A phenylalanine in a loop of archaeal elongation factor 1-beta stood at the centre of this binding site, and a nanobody (VHH) was modelled with several nonpolar side chains gathered around its ring.

Target sequence: MELNLAVNMRIMPEGVETDLNEIKEKLNGIVEKYGKVNSADAKPIAFGLKALEVVVLLNDKKGGTDEIQAEISKIFGVGEVDVTGMTLI

Starting nanobody: QLQLVESGGGLVQAGGSLRLSCTASGSASFMGWFRQGPGKEREFVAVILIGLGRTYYVDSVKGRFTISRDNAKNTLYLQMNSLKSEDTAVYYCAASSSWGSEDPEYWGKGTRVTVSS

A model of the two together, with the target as the first chain:
């Protein structure tokens, strides 16, 4: 099945001391059911706050965005998960 | 140039409450509070992400402090409840106009909060 949909997600930590690397390490296990993690990078936002910027690759007919978002939101230390964009590739 | 003017500091007994205000001369993407206690480095207290409306707090103040903003008055607030002696500090209003900066671009001159036991 072709991975033809790029979904951008921003994972906001629960607190400023949250270890984003522990969250990052759990992404593949969730996403592999539906597609592939293309990139995951900690980016500064402001005031010492950082977020994970993640790109996942999915098939647009199989979907999986809502399921991935919900599962990532259950990871310890995750505050919110926002889908910030979708692009057919 | 964005100017930030704090007010509302003072002396309060432990367990008490105090509300800080910060009036901004213009718009920002992030506004928040830092504090510097005696002999300590300046530390993050709280931030509000203006466009998203999300708030974040340092763990030591969660449940006791509430950051909020009155958009019409361009004023940021910090409601401080259940104050402890450890909250004694100069509190600084801070702001940034863009994403990606680690340090705030703009700072107020600070307002002193003293919590007596």

Every structure and binding outcome here was predicted, and none was measured. Residues are numbered sequentially along each chain, not by an antibody scheme.

That phenylalanine, target Phe47, was surrounded by binder Phe30, Phe34, Phe44, Val47, Ala94 and Pro104. In the binder's third variable loop (CDR3), Gly100 formed a backbone hydrogen bond with target Ile45, and Glu102 did likewise with target Phe47 and Gly48. Binder Trp99 rested on target Ile45. At a second patch, binder Tyr56 lay against target Pro13, Glu14 and Leu49, while binder Arg54 formed a salt bridge with target Glu80. Each trial mutated the working design, the best nanobody so far, which was replaced only when a variant was predicted to bind better.

The first trial combined R54H and W99M, and the predicted hold on the target was looser. No reliable pose emerged. Histidine is shorter than arginine and mostly uncharged, a poor substitute in the salt bridge to target Glu80, but its effect could not be separated from that of replacing the tryptophan.

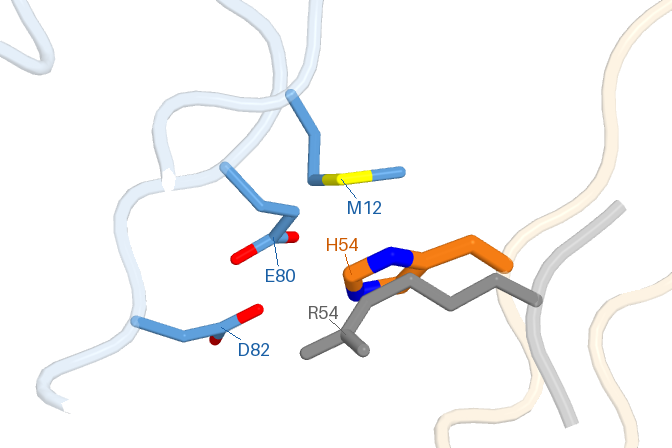
R54H is shown with the old side chain gray, the new one orange, and target Met12, Glu80 and Asp82 blue. Here and below, any dashes link polar atoms that lie close in one sampled model; the text follows the consensus of the predictions, so the two can differ.

Introduced together, M31I, A95V and W99N produced a loss in predicted binding. Binder positions 31 and 95 grazed target Phe47 both before and after. Asn99 gave up the tryptophan's contact with target Ile45, and binder Glu102 lost its hydrogen bond to target Gly48, suggesting that CDR3 sat less securely.

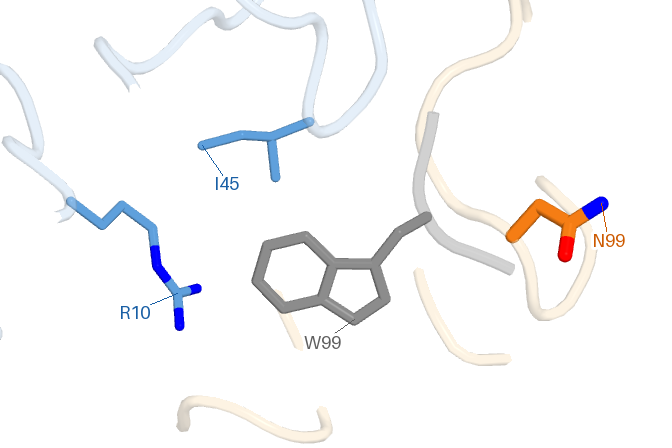
W99N is shown with target Arg10 and Ile45.

With F30N, S98T, W99P and G100Y in the sequence, computed affinity was about unchanged. The mutations at 30, 98 and 99 all withdrew contact from target Ile45, and binder Ala94 eased off target Phe47. Tyr100, however, kept the backbone bond to Ile45 and added packing there, which may have compensated.

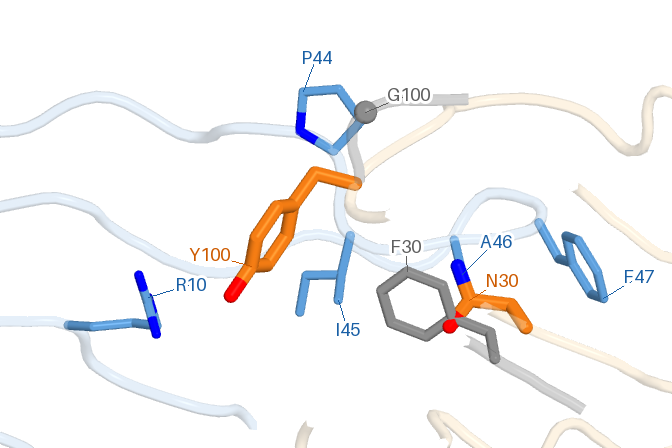
F30N and G100Y are shown with target Arg10 and Pro44 through Phe47.

The set G32E, V47A, L49S and R54K was a large setback for predicted binding, and the complex could not be modelled with confidence. Binder Gly32 and Val47 had bordered target Phe47, so the mutations plausibly put a charge beside the ring while removing part of its nonpolar cover.

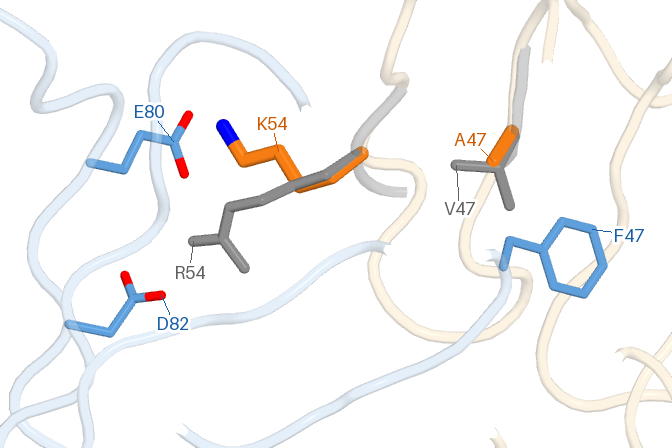
R54K and V47A are overlaid on the earlier pose, with target Phe47, Glu80 and Asp82.

Judged against the working design, the variant with F30G, L52D, S96R and S101I had a far looser predicted hold. Its placement was uncertain. Glycine left no side chain where Phe30 had covered target Ile45, Ala46 and Phe47, and arginine may have been too large and polar for a position next to that ring.

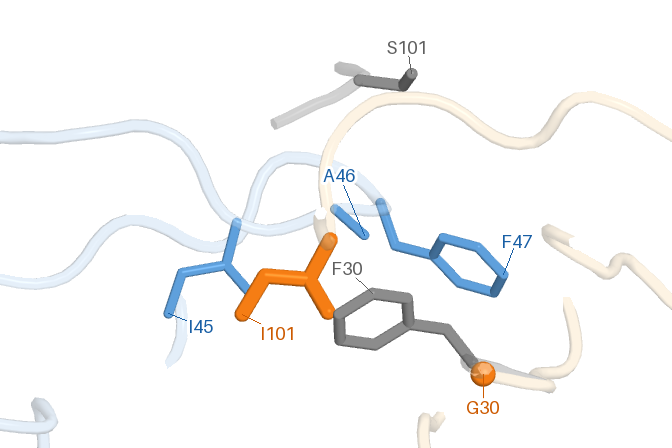
S101I and F30G are overlaid on the earlier pose, with target Ile45, Ala46 and Phe47.

Within CDR3, S98E, G100F and E102D produced a loss in modelled binding. Binder positions 100 and 102 had supplied the backbone bonds to the target loop. Side chains can alter such bonds by changing a loop's preferred shape, but without a dependable pose the cause remained open.

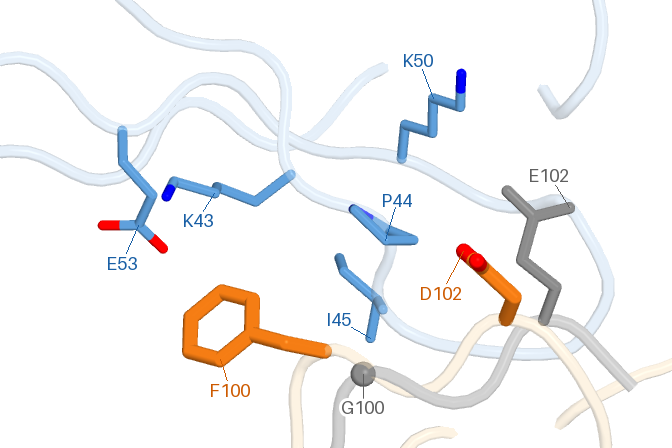
E102D and G100F are shown with target Lys43, Pro44, Ile45, Lys50 and Glu53.

Once F30N and E102D were in the sequence, predicted affinity was higher, and this variant became the working design. Asn30 released target Ile45 but stayed against Ala46 and Phe47, while Asp102 preserved both backbone bonds. Binder Leu49 now reached target Ile45, and binder Ser101 gained a backbone bond to target Phe47. The two smaller side chains may have let their neighbours settle closer, although neither was tested alone.

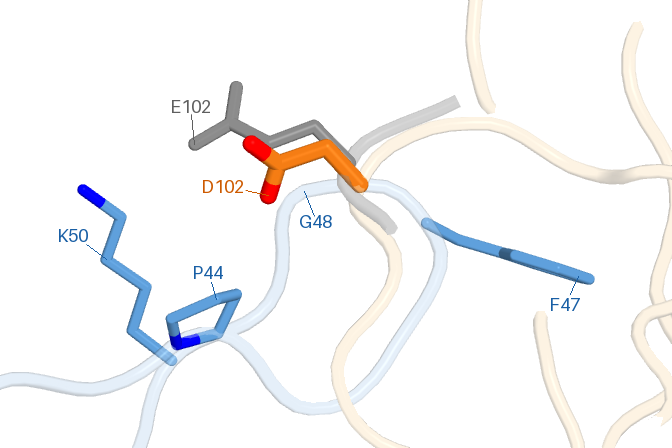
E102D is shown with target Pro44, Phe47, Gly48 and Lys50.

Introduced into this binder, S29A, G100F and D103E were a setback for predicted binding. Phe100 retained the glycine's backbone bond to target Ile45, and positions 29 and 103 had no lasting target contact in either form. The contacts did not explain the loss.

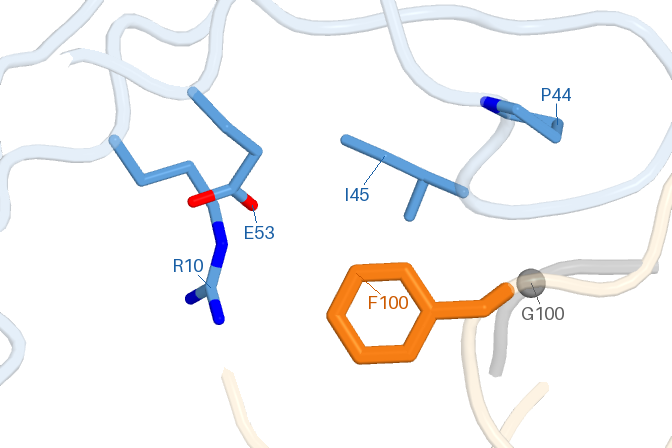
G100F is shown with target Arg10, Pro44, Ile45 and Glu53.

The next trial combined N30T, A95K, S96Y and S101G, and the modelled hold was far looser, with no trustworthy pose. All four original residues had touched target Phe47, some only lightly. Lysine and tyrosine may have crowded the ring, while glycine may have made the hydrogen-bonded stretch of CDR3 too flexible.

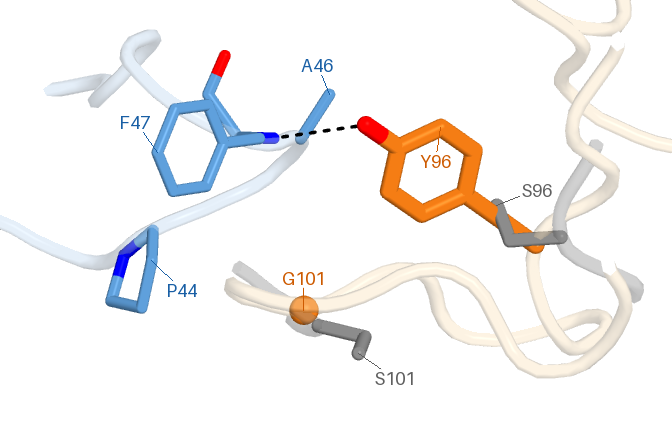
S101G and S96Y are shown with target Pro44, Ala46 and Phe47.

Together, W99E, G100F and S101T produced a gain in predicted binding and were carried forward. Glu99 made no stable contact where tryptophan had met target Ile45, and position 100 exchanged its backbone bond to Ile45 for packing against target Arg10. Thr101 bonded to the backbone of target Ile45 and Ala46 instead of Phe47, and binder Asp102 gained contact with target Pro44. Aromatic rings pair well with arginine, and branched threonine can restrain a backbone. Since G100F had also appeared in two losing variants, any benefit from it probably depended on its neighbours.

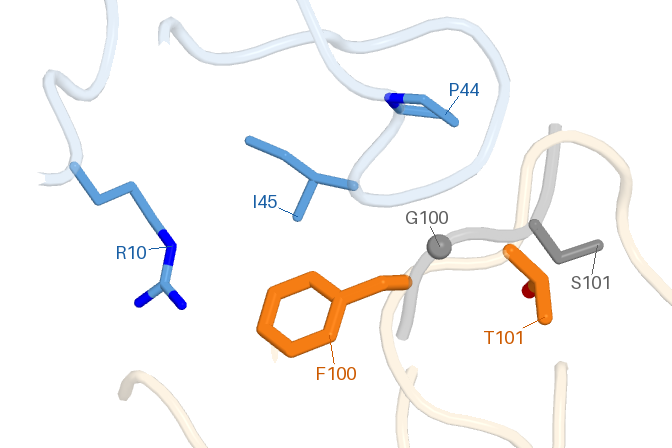
S101T and G100F are shown with target Arg10, Pro44 and Ile45.

With R54M and E99P in place, expected affinity was essentially unchanged, so neither was kept. Met54 still touched target Met12 and replaced the salt bridge to Glu80 with simple packing, while Pro99 brushed target Ile45. A long side chain at binder position 54 may therefore have mattered as much as its charge.

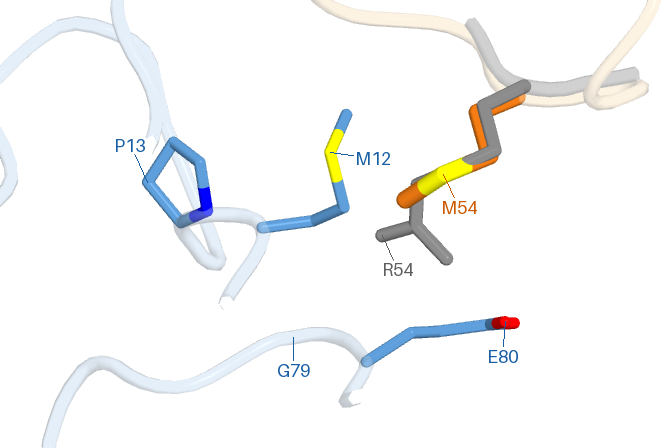
R54M is shown with target Met12, Pro13, Gly79 and Glu80.

The combination of M31L, Y56L, F100V and P104M was a severe setback for computed binding and left the pose unresolved. Binder Tyr56 had spanned target Met12 through Val16 and Leu49, and had hydrogen-bonded to the backbone of Pro13. Leucine has neither the broad ring nor the hydroxyl for that role. Contacts with target Arg10 and Phe47 were also at stake, so the damage may have been shared.

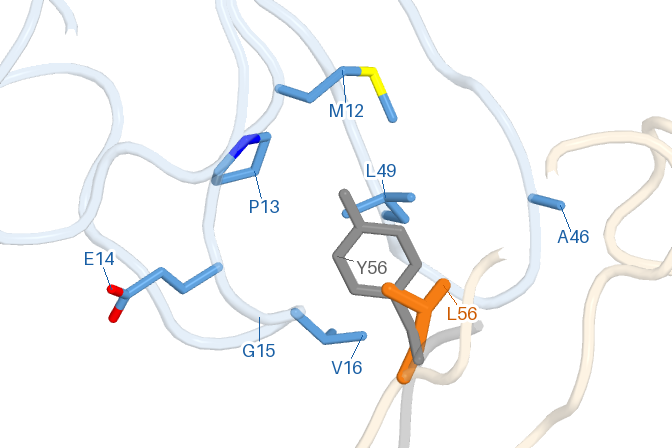
Y56L is shown with target Met12 through Val16, Ala46 and Leu49.

Compared with the working design, the variant carrying S29A, G51P and E105D had a looser predicted hold. None of these positions engaged the target steadily, before or after. Yet binder Leu49 and Ala94 lost their packing, and Thr101 lost its bond to target Ile45. The effect was presumably indirect, perhaps through altered loop shapes.

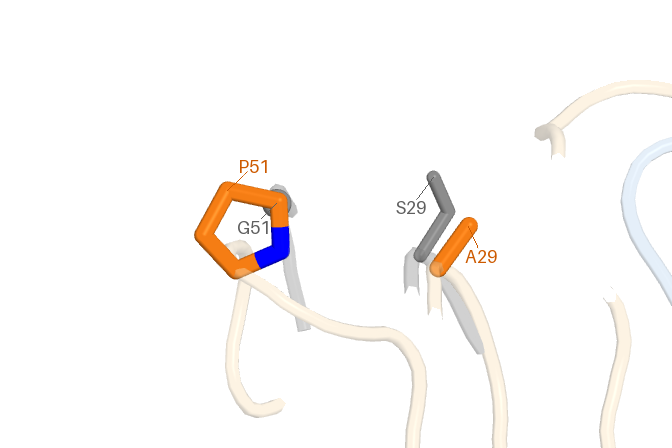
S29A and G51P are shown, with no target residue near enough to draw.

The pair S96T and T101S produced no net change in predicted binding and was not retained. Thr96 pressed on target Phe47, which serine had only skimmed, but binder Asn30 and Ala94 lost their packing on it. Ser101 kept the bond to target Ile45 and dropped the one to Ala46. Gains and losses apparently balanced.

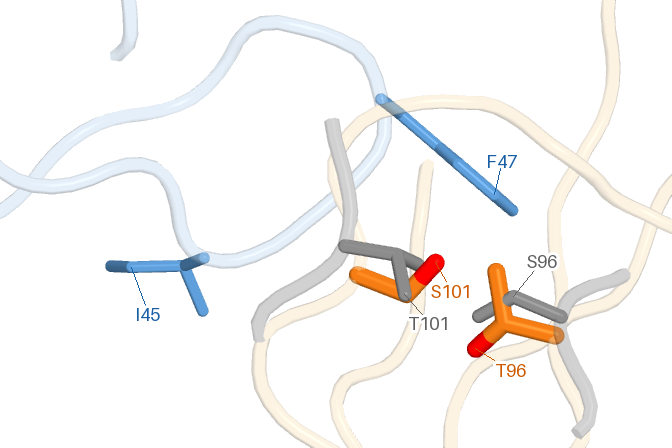
T101S and S96T are shown with target Ile45 and Phe47.

Once A28V, S29A, M31W and G51P were introduced, computed affinity was lower. Trp31 reached target Phe47 no better than methionine had, and the other three stayed out of the interface. Binder Leu49, Leu52 and Ala94 lost their packing on target Ile45, Met12 and Phe47, respectively, again suggesting an indirect disturbance.

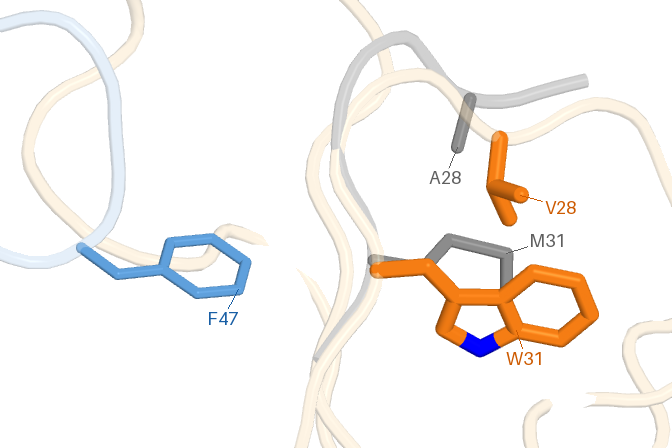
M31W and A28V are shown with target Phe47.

In the working design, D102W and P104L were a major setback for predicted binding, and no convincing pose was found. Asp102 had touched target Pro44 and bonded to Phe47 and Gly48, while Pro104 had lain against Phe47. Adding bulk and removing proline's rigidity may have disrupted this closely fitted stretch.

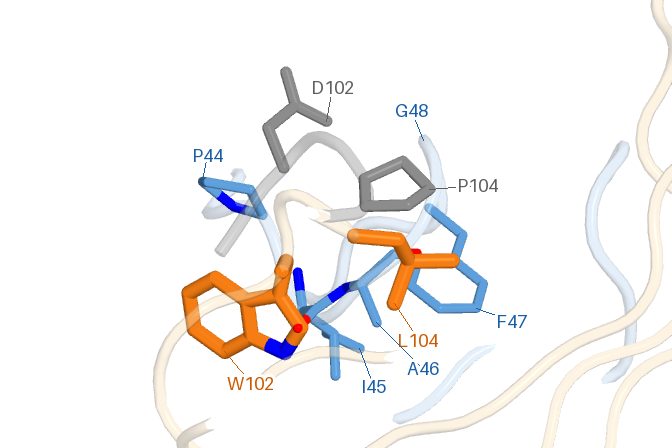
D102W and P104L are overlaid on the earlier pose, with target Pro44 through Gly48.

With L49I, L52S, R54G and D102K, the predicted hold was far looser, and the new contacts could not be assigned. Serine and glycine removed the long side chains that had covered target Met12, along with the salt bridge to Glu80. Lysine reversed the charge beside the target's Phe47 loop. Either patch could have suffered.

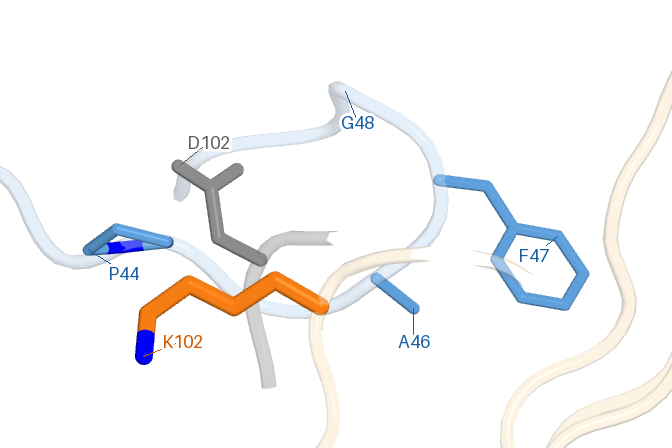
D102K is shown with target Pro44, Ala46, Phe47 and Gly48.

The mutations M31W, A94T, S96M and F100W produced a large loss in modelled binding. Met96 gained packing on target Ala46 and Phe47, and Trp100 left target Arg10 for Pro44 and Ile45, bonding to the latter's backbone. However, binder Asn30 and Thr94 drew back from Phe47, and binder Thr101 lost both backbone bonds. The added bulk seemed to displace contacts worth more than those it made.

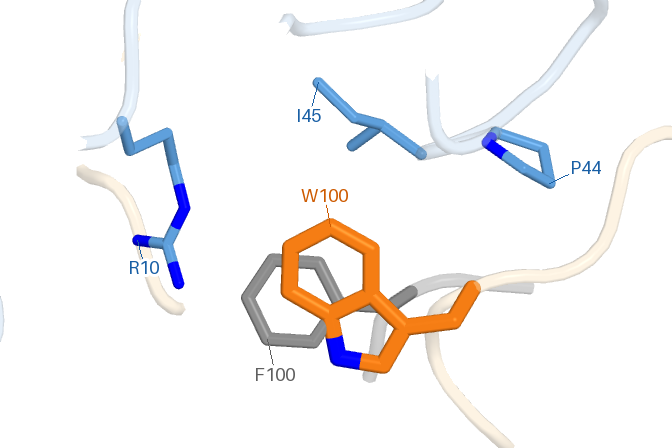
F100W is shown with target Arg10, Pro44 and Ile45.

With T55I, S97I, S98E and D103E in the sequence, predicted affinity was higher, and all four were kept. None of these positions contacted the target steadily before or after, and binder Leu49 lost its packing on target Ile45. The contacts offered no explanation for the gain.

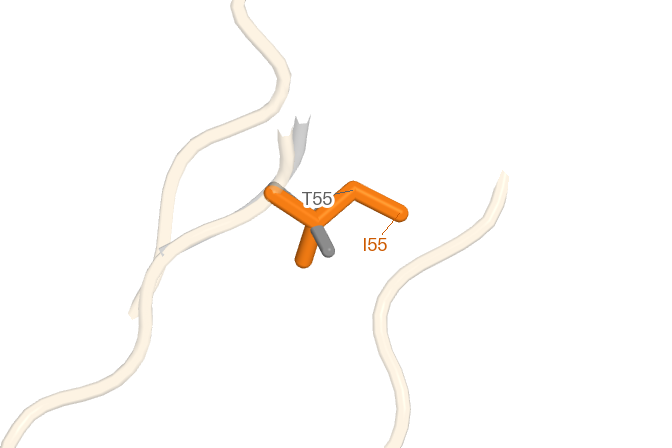
T55I is shown, with no target residue near enough to draw.

This variant was the best overall, carrying F30N, T55I, S97I, S98E, W99E, G100F, S101T, E102D and D103E. It was predicted to bind far better than the starting nanobody, although its interface was modelled with only moderate confidence.

Final nanobody: QLQLVESGGGLVQAGGSLRLSCTASGSASNMGWFRQGPGKEREFVAVILIGLGRIYYVDSVKGRFTISRDNAKNTLYLQMNSLKSEDTAVYYCAASIEEFTDEPEYWGKGTRVTVSS

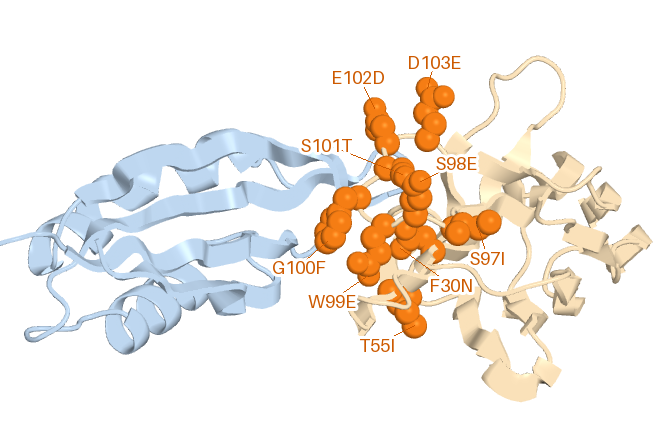
The final complex is shown with the target pale blue, the binder pale orange and the mutated side chains as orange spheres.

The predictions favored a snug, largely nonpolar pocket for target Phe47, built from binder Phe34, Phe44, Val47, Ala94 and Pro104, with asparagine sufficient at position 30. They also favored a CDR3 that paired its backbone with target Ile45 through Gly48. In the best design, this stretch held phenylalanine at 100 against target Arg10 and Ile45, threonine at 101 and a short acidic residue at 102. At the second patch, the favored binder had tyrosine at 56 to cover target Pro13 through Val16, leucine at 52 against target Met12, and a long side chain at 54, arginine or methionine, reaching target Glu80.

The predictions disfavored variants with added bulk or charge around the pocket at binder positions 32 and 94 to 96, tryptophan or lysine at 102, or proline at 51. The same held for those that shortened Val47 or Leu52, or replaced Tyr56 or Pro104. Because every trial combined mutations, these preferences remained inferences about individual positions. Overall, the predictions favored preserving the fit around target Phe47 and the backbone pairing beside it over adding larger side chains to the pocket.